Mutating a nanobody against the bacterial isomerase YddE

Our target is YddE, possibly just one domain of it: MGNDIARKYRLYQIDSFTKEKLSGNPAGVITNAEGLSSGEMQRIARELNNSETACIFKSDNSESDVHIRFFTPTHEVPICGHATIAAHYARAVENSLNTGKVYHRTGAGILPVDVINEDNDYKIIMTQGSISFGAVIDGLALENIFTAFNIAGNAVIVFKSELLLE

Our starting binder is this nanobody: QVQLQESGGGLVQAGGSLRLSCAASGRTSGIVYMGWYRQAPGKERELVATIFNSGVTYYADSVRGRFTIARDNAKNTVYLQMNSLNPEDTAVYYCNAFWEDEETPSERDYWGQGTQVTVSS

Modelled complex:
């Protein structure tokens, strides 16, 4: 006799930079990571053993729409390009998003992401970090803000599942 | 291709301060960000702070307001100023550099050997 698991998390396995399943750059995505501890997210990333796992949280500030944390199997990283593509793709599919811009908070600051809905599919474009001009940096090095990456790509869901914890 | 050398660890009383340094050498032009991680015995390696080439910083919630990361580009050196230390900050602190080649999808983390920080009560 087993007891019901109290904690369930939706989990997607997504290949970035491809429309072809089982190719591209695989990432795990937890579209609602509320309630997970940092240790739990790290262990989940180790269990999945992708390059990275993206964990999406509700934003806690007025300048962003979501907060995303990224984990390799061994450590957390402040940003990850292909996992960003995967995270926003999964979120768009799950919520049937229209074409629009989403602001996400990462370790690299608050960055815009373009979600493009075409032909019942999504393309994700991560825009340069210049959006933090004068708003994020408290009086230091404002003129020297440079974007880390401008990343665009297709993605495809390989599988959907539920993580059962506890 | 990148070598990291840490210094500044040691023993300090609770409420005290330490400043860690990490000097990068080798192919440093490919570094996207540098940062500090820490690992206490029996725990996962945890992100403490990062700083990008742009100067944008990120801090774990557990250290926000107490730790400051800064970079001296002329020396390819990153510092972690740690204030208001408590015994839970005791760990081996590792410098990290994330390196990326714009031509390849390959991404690479480089790690220092670690420096011990011990905070006594």
């Amino acid at each position: 006799m087993g007891n019901d698991i109290a904690r369930k998390y939706r989990l997607y396995q997504i290949d970035s930079f491809t429309k072809e399943k089982l190719s591209g750059n695989p990432a795990g995505v937890i579209t609602n990571a509320e309630g997970l501890s940092s240790g739990e997210m790290q262990r989940i990333a180790r269990e999945l053993n992708n390059s990275e796992t993206a964990c999406i949280f509700k934003s806690d500030n007025s300048e962003s729409d979501v907060h995303i944390r990224f984990f390799t199997p061994t450590h957390e990283v402040p940003i990850c390009g292909h996992a960003t593509i995967a995270a926003h793709y999964a979120r768009a599919v799950e919520n049937s998003l229209n074409t629009g811009k989403v602001y996400h908070r990462t370790g690299a600051g608050i960055l815009p992401v373009d979600v493009i809905n075409e032909d019942n599919d999504y393309k994700i474009i991560m825009t340069q970090g210049s959006i933090s001009f004068g708003a994020v940096i408290d009086g230091l090095a404002l003129e020297n803000i440079f974007t880390a990456f401008n990343i665009a790509g297709n993605a495809v869901i390989v599988f959907k599942s539920e993580l059962l914890l506890e | 291709q990148v070598q990291l050398q840490e210094s500044g660890g040691g023993l300090v009383q609770a409420g005290g301060s330490l400043r860690l340094s990490c000097a990068a050498s080798g192919r440093t032009s490919g570094i996207v960000y540098m940062g500090w991680y820490r690992q206490a015995p029996g725990k996962e390696r945890e992100l403490v702070a990062t700083i990008f080439n742009s100067g944008v910083t990120y801090y774990a919630d557990s250290v926000r307001g107490r730790f400051t990361i800064a970079r001296d580009n002329a020396k390819n050196t990153v510092y972690l100023q740690m204030n208001s230390l408590n015994p839970e900050d005791t760990a081996v602190y590792y410098c990290n550099a994330f390196w990326e080649d714009e031509e390849t999808p390959s991404e690479r983390d480089y790690w220092g050997q670690g420096t011990q920080v011990t905070v006594s009560s």

The site centres on two target loops, one carrying His75, Glu76 and Pro78, the other Thr106, Gly107 and Ala108. The binder meets them with both its CDR loops and its framework. Numbering is sequential along each chain, with no antibody scheme. Every structure and binding outcome here is computed, and none is measured. Each mutant is compared with its parent, the best design so far.

1. We begin with Val32Trp/Thr50Trp. In the binder, Val32 of CDR1 has no steady contact, while Thr50 of CDR2 grazes the target's Pro78 and Gly107. Computationally, this mutant binds far less favorably than the parent. It cannot be placed reliably on the target. Two bulky indole rings may crowd the binding face, though we cannot blame either alone.

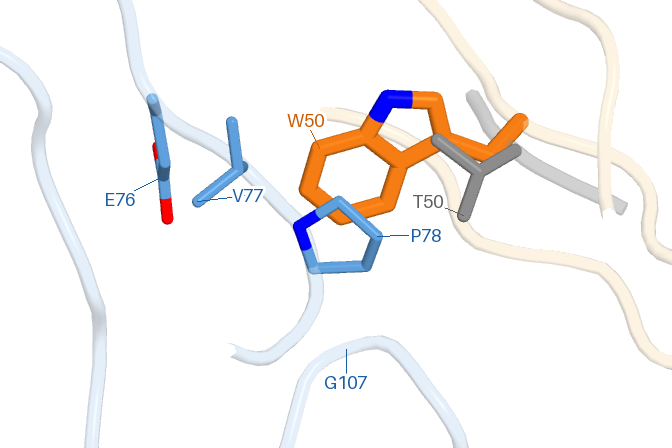
Thr50Trp is shown with the old side chain in gray, the new one in orange, and target Glu76, Val77, Pro78 and Gly107 in blue. These views use one predicted model apiece and draw its polar contacts as dashes; the text goes by what most predictions agree on, which may be fewer bonds.

2. Phe52Val changes a CDR2 ring that rests against the target's Pro78 and Ala108. In predicted binding, the mutant is severely impaired. No dependable pose emerges. Perhaps short, branched valine lacks the reach needed where the two target loops meet.

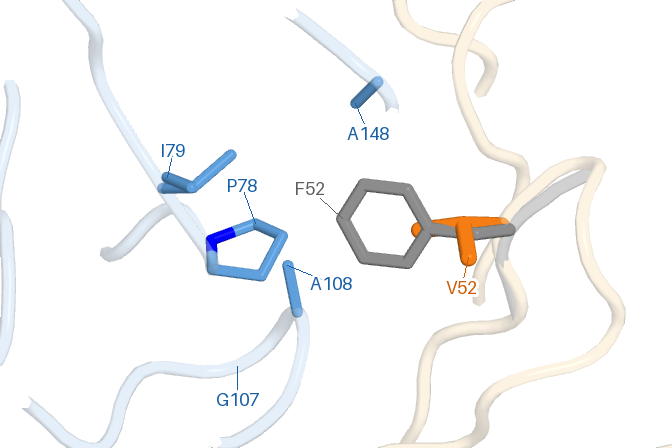
Phe52Val is laid onto the parent's pose, beside target Pro78, Ile79, Gly107 and Ala108.

3. Tyr33Ser takes us to CDR1, where tyrosine lies against the target's Pro78. Carrying it, the binder forms a modelled interaction much weaker than the parent's. Its placement becomes uncertain. Aromatic rings pack well on proline, and serine probably offers too little surface to substitute.

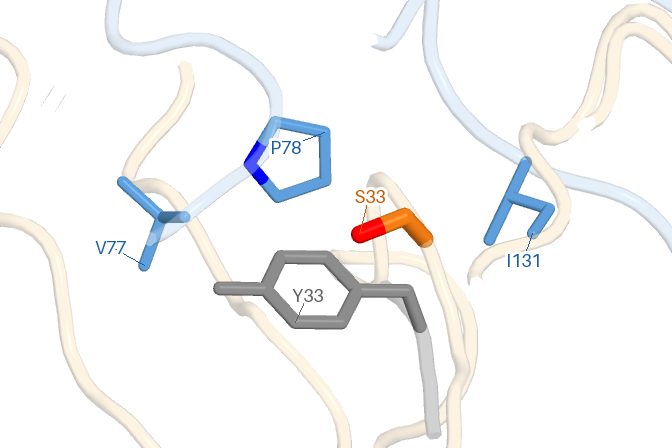
Tyr33Ser appears with target Val77, Pro78 and Ile131.

4. Thr50Ile/Asp109Lys alters the light touch on target Pro78 and Gly107, along with a CDR3 aspartate that hydrogen-bonds to target His75. The mutant is predicted to be strongly affinity-lowering. We get no trustworthy complex. Lysine reverses the charge and cannot accept a hydrogen bond, which may matter, but isoleucine could also contribute.

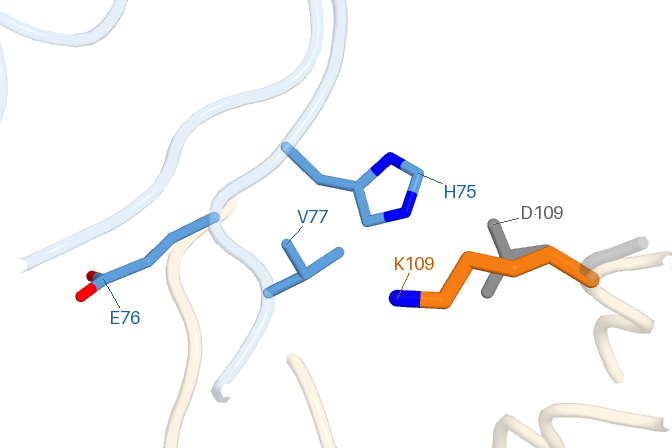
Asp109Lys is overlaid on the parent's pose, with target His75, Glu76 and Val77.

5. Tyr33Glu/Ser54Gly replaces the ring on target Pro78 and a CDR2 serine with no lasting contact. By computation, this binder compares very unfavorably with the parent. It finds no settled position. A carboxylate seems a poor cover for proline, and losing that ring already proved costly, although glycine's share is unknown.

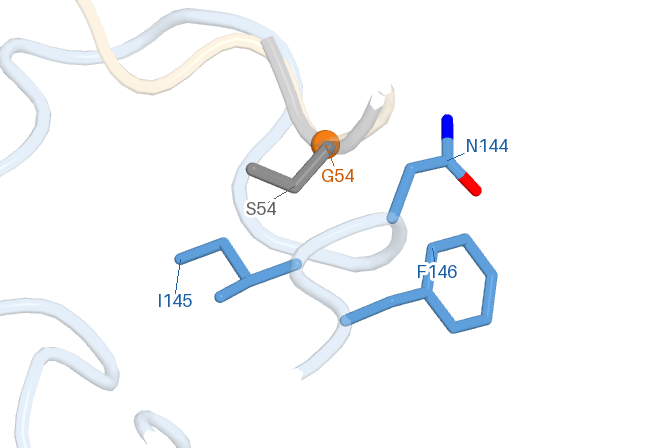
Ser54Gly is laid onto the parent's pose, with target Asn144, Ile145 and Phe146.

6. Ser54Gly/Glu100Phe pairs the same glycine with a CDR3 change, and neither original residue steadily touches the target. Binding-wise, the mutant is predicted to be greatly impaired. There is no reliable pose, and lost contacts don't explain the result. Altered loop shape is one possibility.

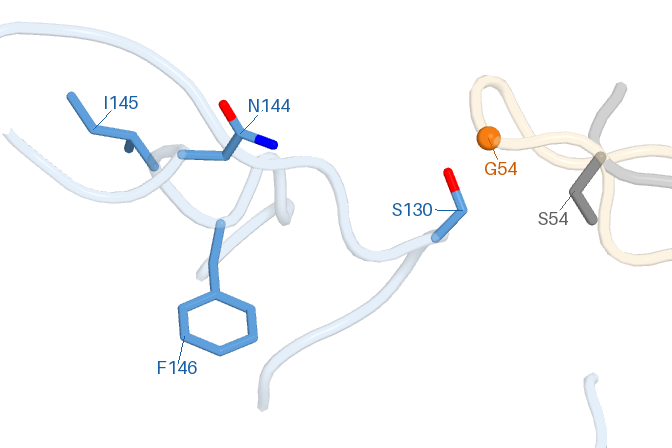
Ser54Gly is shown with target Ser130, Asn144, Ile145 and Phe146.

7. Val56His/Asp109His replaces a CDR2 valine resting on target Ala108 and the aspartate bonded to target His75. With both histidines, the binder's computed interaction is weaker than the parent's. Neither can be located with confidence. The cost could come from disturbed nonpolar packing, a lost hydrogen bond, or both.

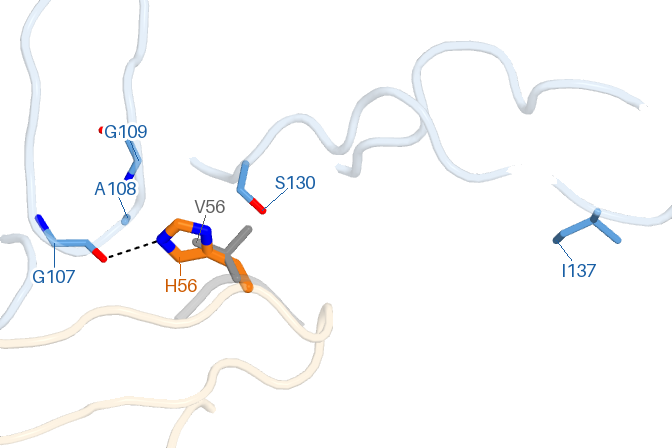
Val56His appears with target Gly107, Ala108 and Gly109.

8. Tyr33Arg exchanges the ring on target Pro78 for a long, positive side chain. The prediction classes it as sharply affinity-lowering. No convincing arrangement appears. Size alone seems insufficient here, presumably because flexible, charged arginine imitates an aromatic face poorly.

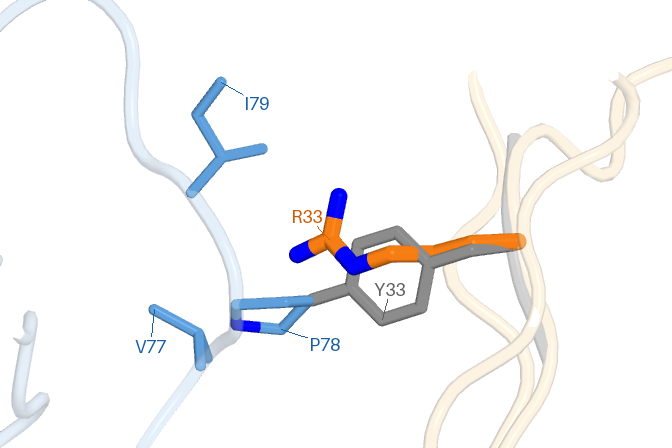
Tyr33Arg is superimposed on the parent's pose, with target Val77, Pro78 and Ile79.

9. Tyr33Trp puts a larger side chain at that same contact with target Pro78. Computationally, the mutant binds comparably to the parent. Tryptophan still lies against the proline, suggesting that an aromatic face matters more than tyrosine's hydroxyl. With no clear gain, the starting design remains the parent.

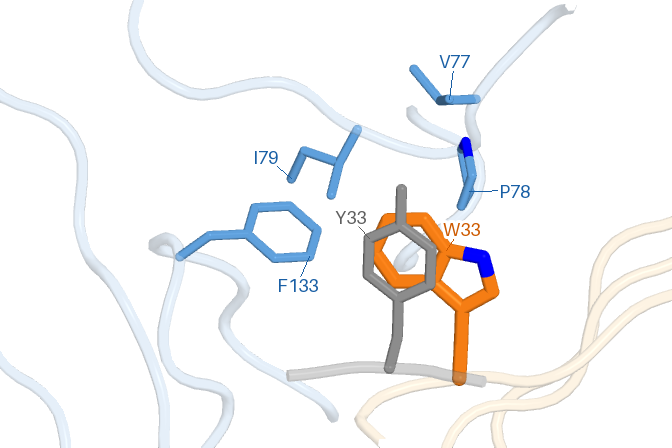
Tyr33Trp is shown with target Val77, Pro78, Ile79 and Phe133.

10. Ser54Asp/Glu100Asp adds a negative charge in CDR2 and shortens an acidic side chain in CDR3, at positions without steady target contacts. Predicted binding is improved. Neither aspartate gains a steady partner, so direct contacts don't explain it. An effect on loop conformation or overall charge is conceivable. Both mutations carry forward into the new parent.

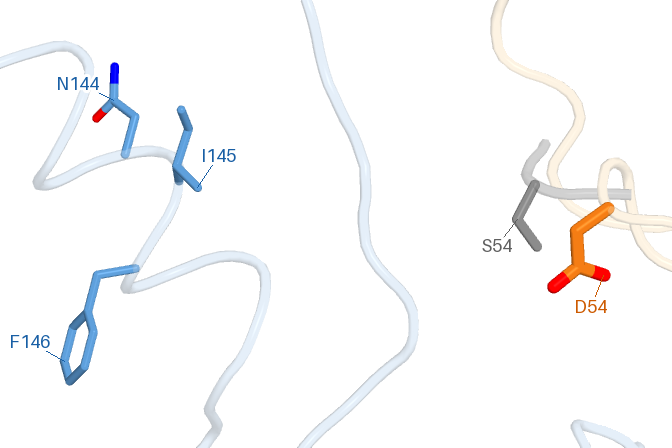
Ser54Asp appears with target Asn144, Ile145 and Phe146.

11. Tyr58Lys changes a CDR2 tyrosine that, in this parent, hydrogen-bonds to target His67 and lies along Thr106 and Gly107. Carrying lysine, the binder is expected to interact far more weakly than the parent. Its pose is unresolved. Tyrosine offers a flat surface tipped with a hydroxyl, a combination that lysine probably cannot reproduce.

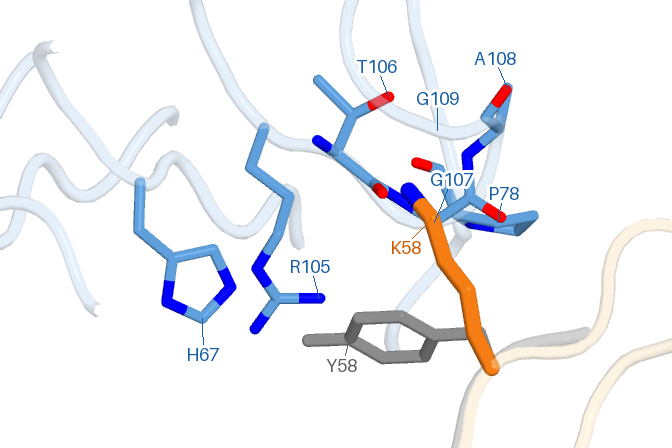
Tyr58Lys is laid onto the parent's pose, with target His67, Arg105, Thr106 and Gly107.

12. Thr50Ser/Val56Ser trims two CDR2 residues, the first brushing target Pro78 and Gly107, the second sitting against Ala108. The mutant is computed to be strongly affinity-lowering. It yields no reliable complex. Removing nonpolar surface may loosen the fit against these loops, but the two effects cannot be separated.

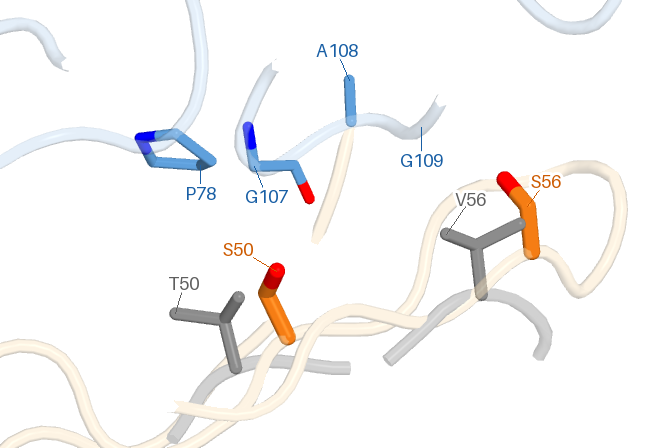
Thr50Ser/Val56Ser is shown with target Pro78, Gly107, Ala108 and Gly109.

13. Phe52Lys replaces the ring that now contacts target Pro78, Gly107 and Ala108. Computationally, this mutant binds far more favorably than the parent. Lysine itself only skims target Ala108, Gly129 and Ser130, but the binder shifts. Its Tyr33 gains packing with target Ile79, its Tyr58 with His67 and its Phe98 with Val77, while its Val56 eases off Ala108.

The benefit plausibly comes from this reseating. Valine also removed the ring, albeit in an earlier parent, so lysine's length, flexibility or charge probably matters too. Phe52Lys joins the parent.

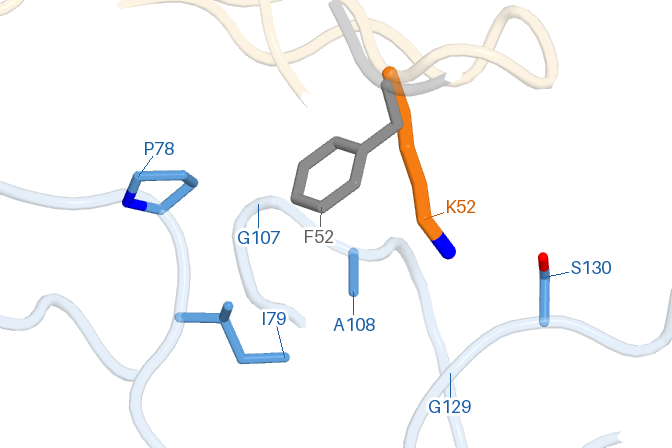
Phe52Lys appears with target Pro78, Ile79, Gly107, Ala108, Gly129 and Ser130.

14. Val56Thr/Glu102Tyr changes a valine now only grazing target Gly107, Ala108 and Gly109, and a CDR3 glutamate that hydrogen-bonds to target His82 and the backbone of Gly81. In modelled binding, the mutant is heavily impaired. Threonine keeps the same faint contacts, whereas tyrosine finds no steady partner. The lost carboxylate bonds are the likelier cause, though neither mutation is tested alone.

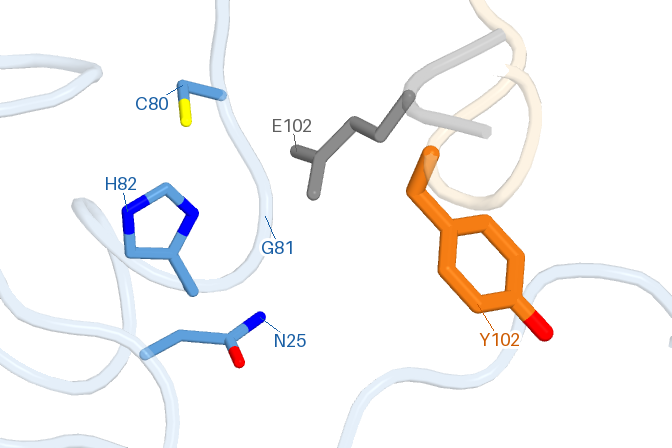
Glu102Tyr is shown with target Asn25, Cys80, Gly81 and His82.

15. Tyr58Leu replaces the tyrosine that hydrogen-bonds to target His67 and packs against it, Thr106 and Gly107. Carrying leucine, the binder forms a predicted interaction far weaker than the parent's. The pose moves, leucine settles against target Pro78 and Gly107, and the binder's Asp109 loses its packing with target His75. Taken with the lysine result, this suggests that the position needs tyrosine's ring, its hydroxyl, or both.

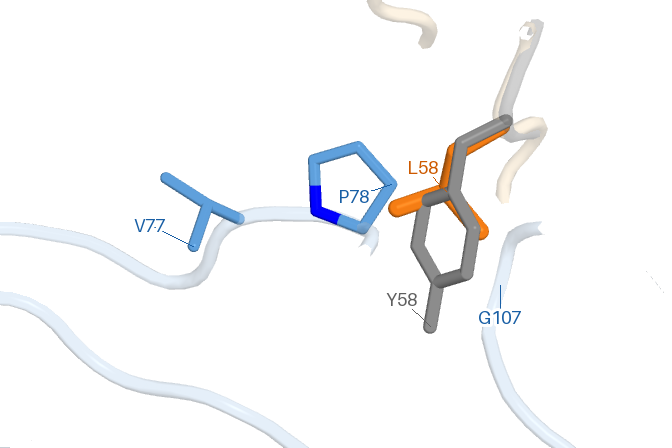
Tyr58Leu is shown with the parent laid onto the new pose, beside target Val77, Pro78 and Gly107.

16. Lys52Ile/Asp100Tyr alters two light contacts, lysine's with target Ala108, Gly129 and Ser130, and aspartate's with target Ile79 and Gln128. The mutant is predicted to be severely affinity-lowering. It cannot be positioned with confidence. Isoleucine branches near the backbone as valine does, and tyrosine recalls the earlier phenylalanine at position 100, so either could be responsible.

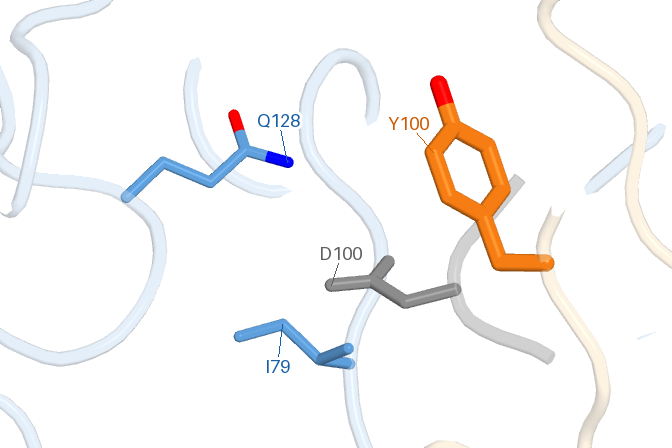
Asp100Tyr is overlaid on the parent's pose, with target Ile79 and Gln128.

The best design overall is Phe52Lys/Ser54Asp/Glu100Asp, with a confidently modelled interface and far better predicted binding than the start: QVQLQESGGGLVQAGGSLRLSCAASGRTSGIVYMGWYRQAPGKERELVATIKNDGVTYYADSVRGRFTIARDNAKNTVYLQMNSLNPEDTAVYYCNAFWDDEETPSERDYWGQGTQVTVSS

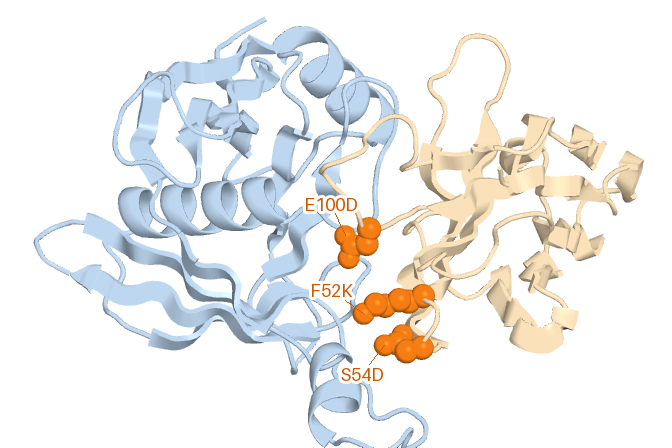
The final complex shows the target in pale blue and the binder in pale orange, with the Phe52Lys/Ser54Asp/Glu100Asp side chains as orange spheres.

So what does this target want? The predictions favor an aromatic residue, tyrosine or tryptophan, at binder position 33 over target Pro78, and tyrosine at 58 against target His67, Thr106 and Gly107. At 52 they favor lysine, apparently because it lets the surrounding rings engage more fully. They also favor keeping the acidic CDR3 residues, Glu102 for target Gly81 and His82 and Asp109 for target His75, although these were changed only in double mutants. Aspartates at 54 and 100 help as a pair, for unclear reasons.

Untested positions complete the modelled interface. The binder's Phe98 covers target Val77 and Pro78, and its Arg108 forms a salt bridge with target Glu52. Its framework Tyr37, Leu47 and Trp111 pack around target His75 and Glu76, while its Glu44 meets target Gln42 and Arg43.

The predictions argue against small or charged residues at binder position 33, lysine or leucine at 58, and valine at 52. More tentatively, since the evidence comes from paired mutations, they discourage isoleucine at 52, glycine at 54, aromatic rings at 100, and replacing Thr50 or Val56.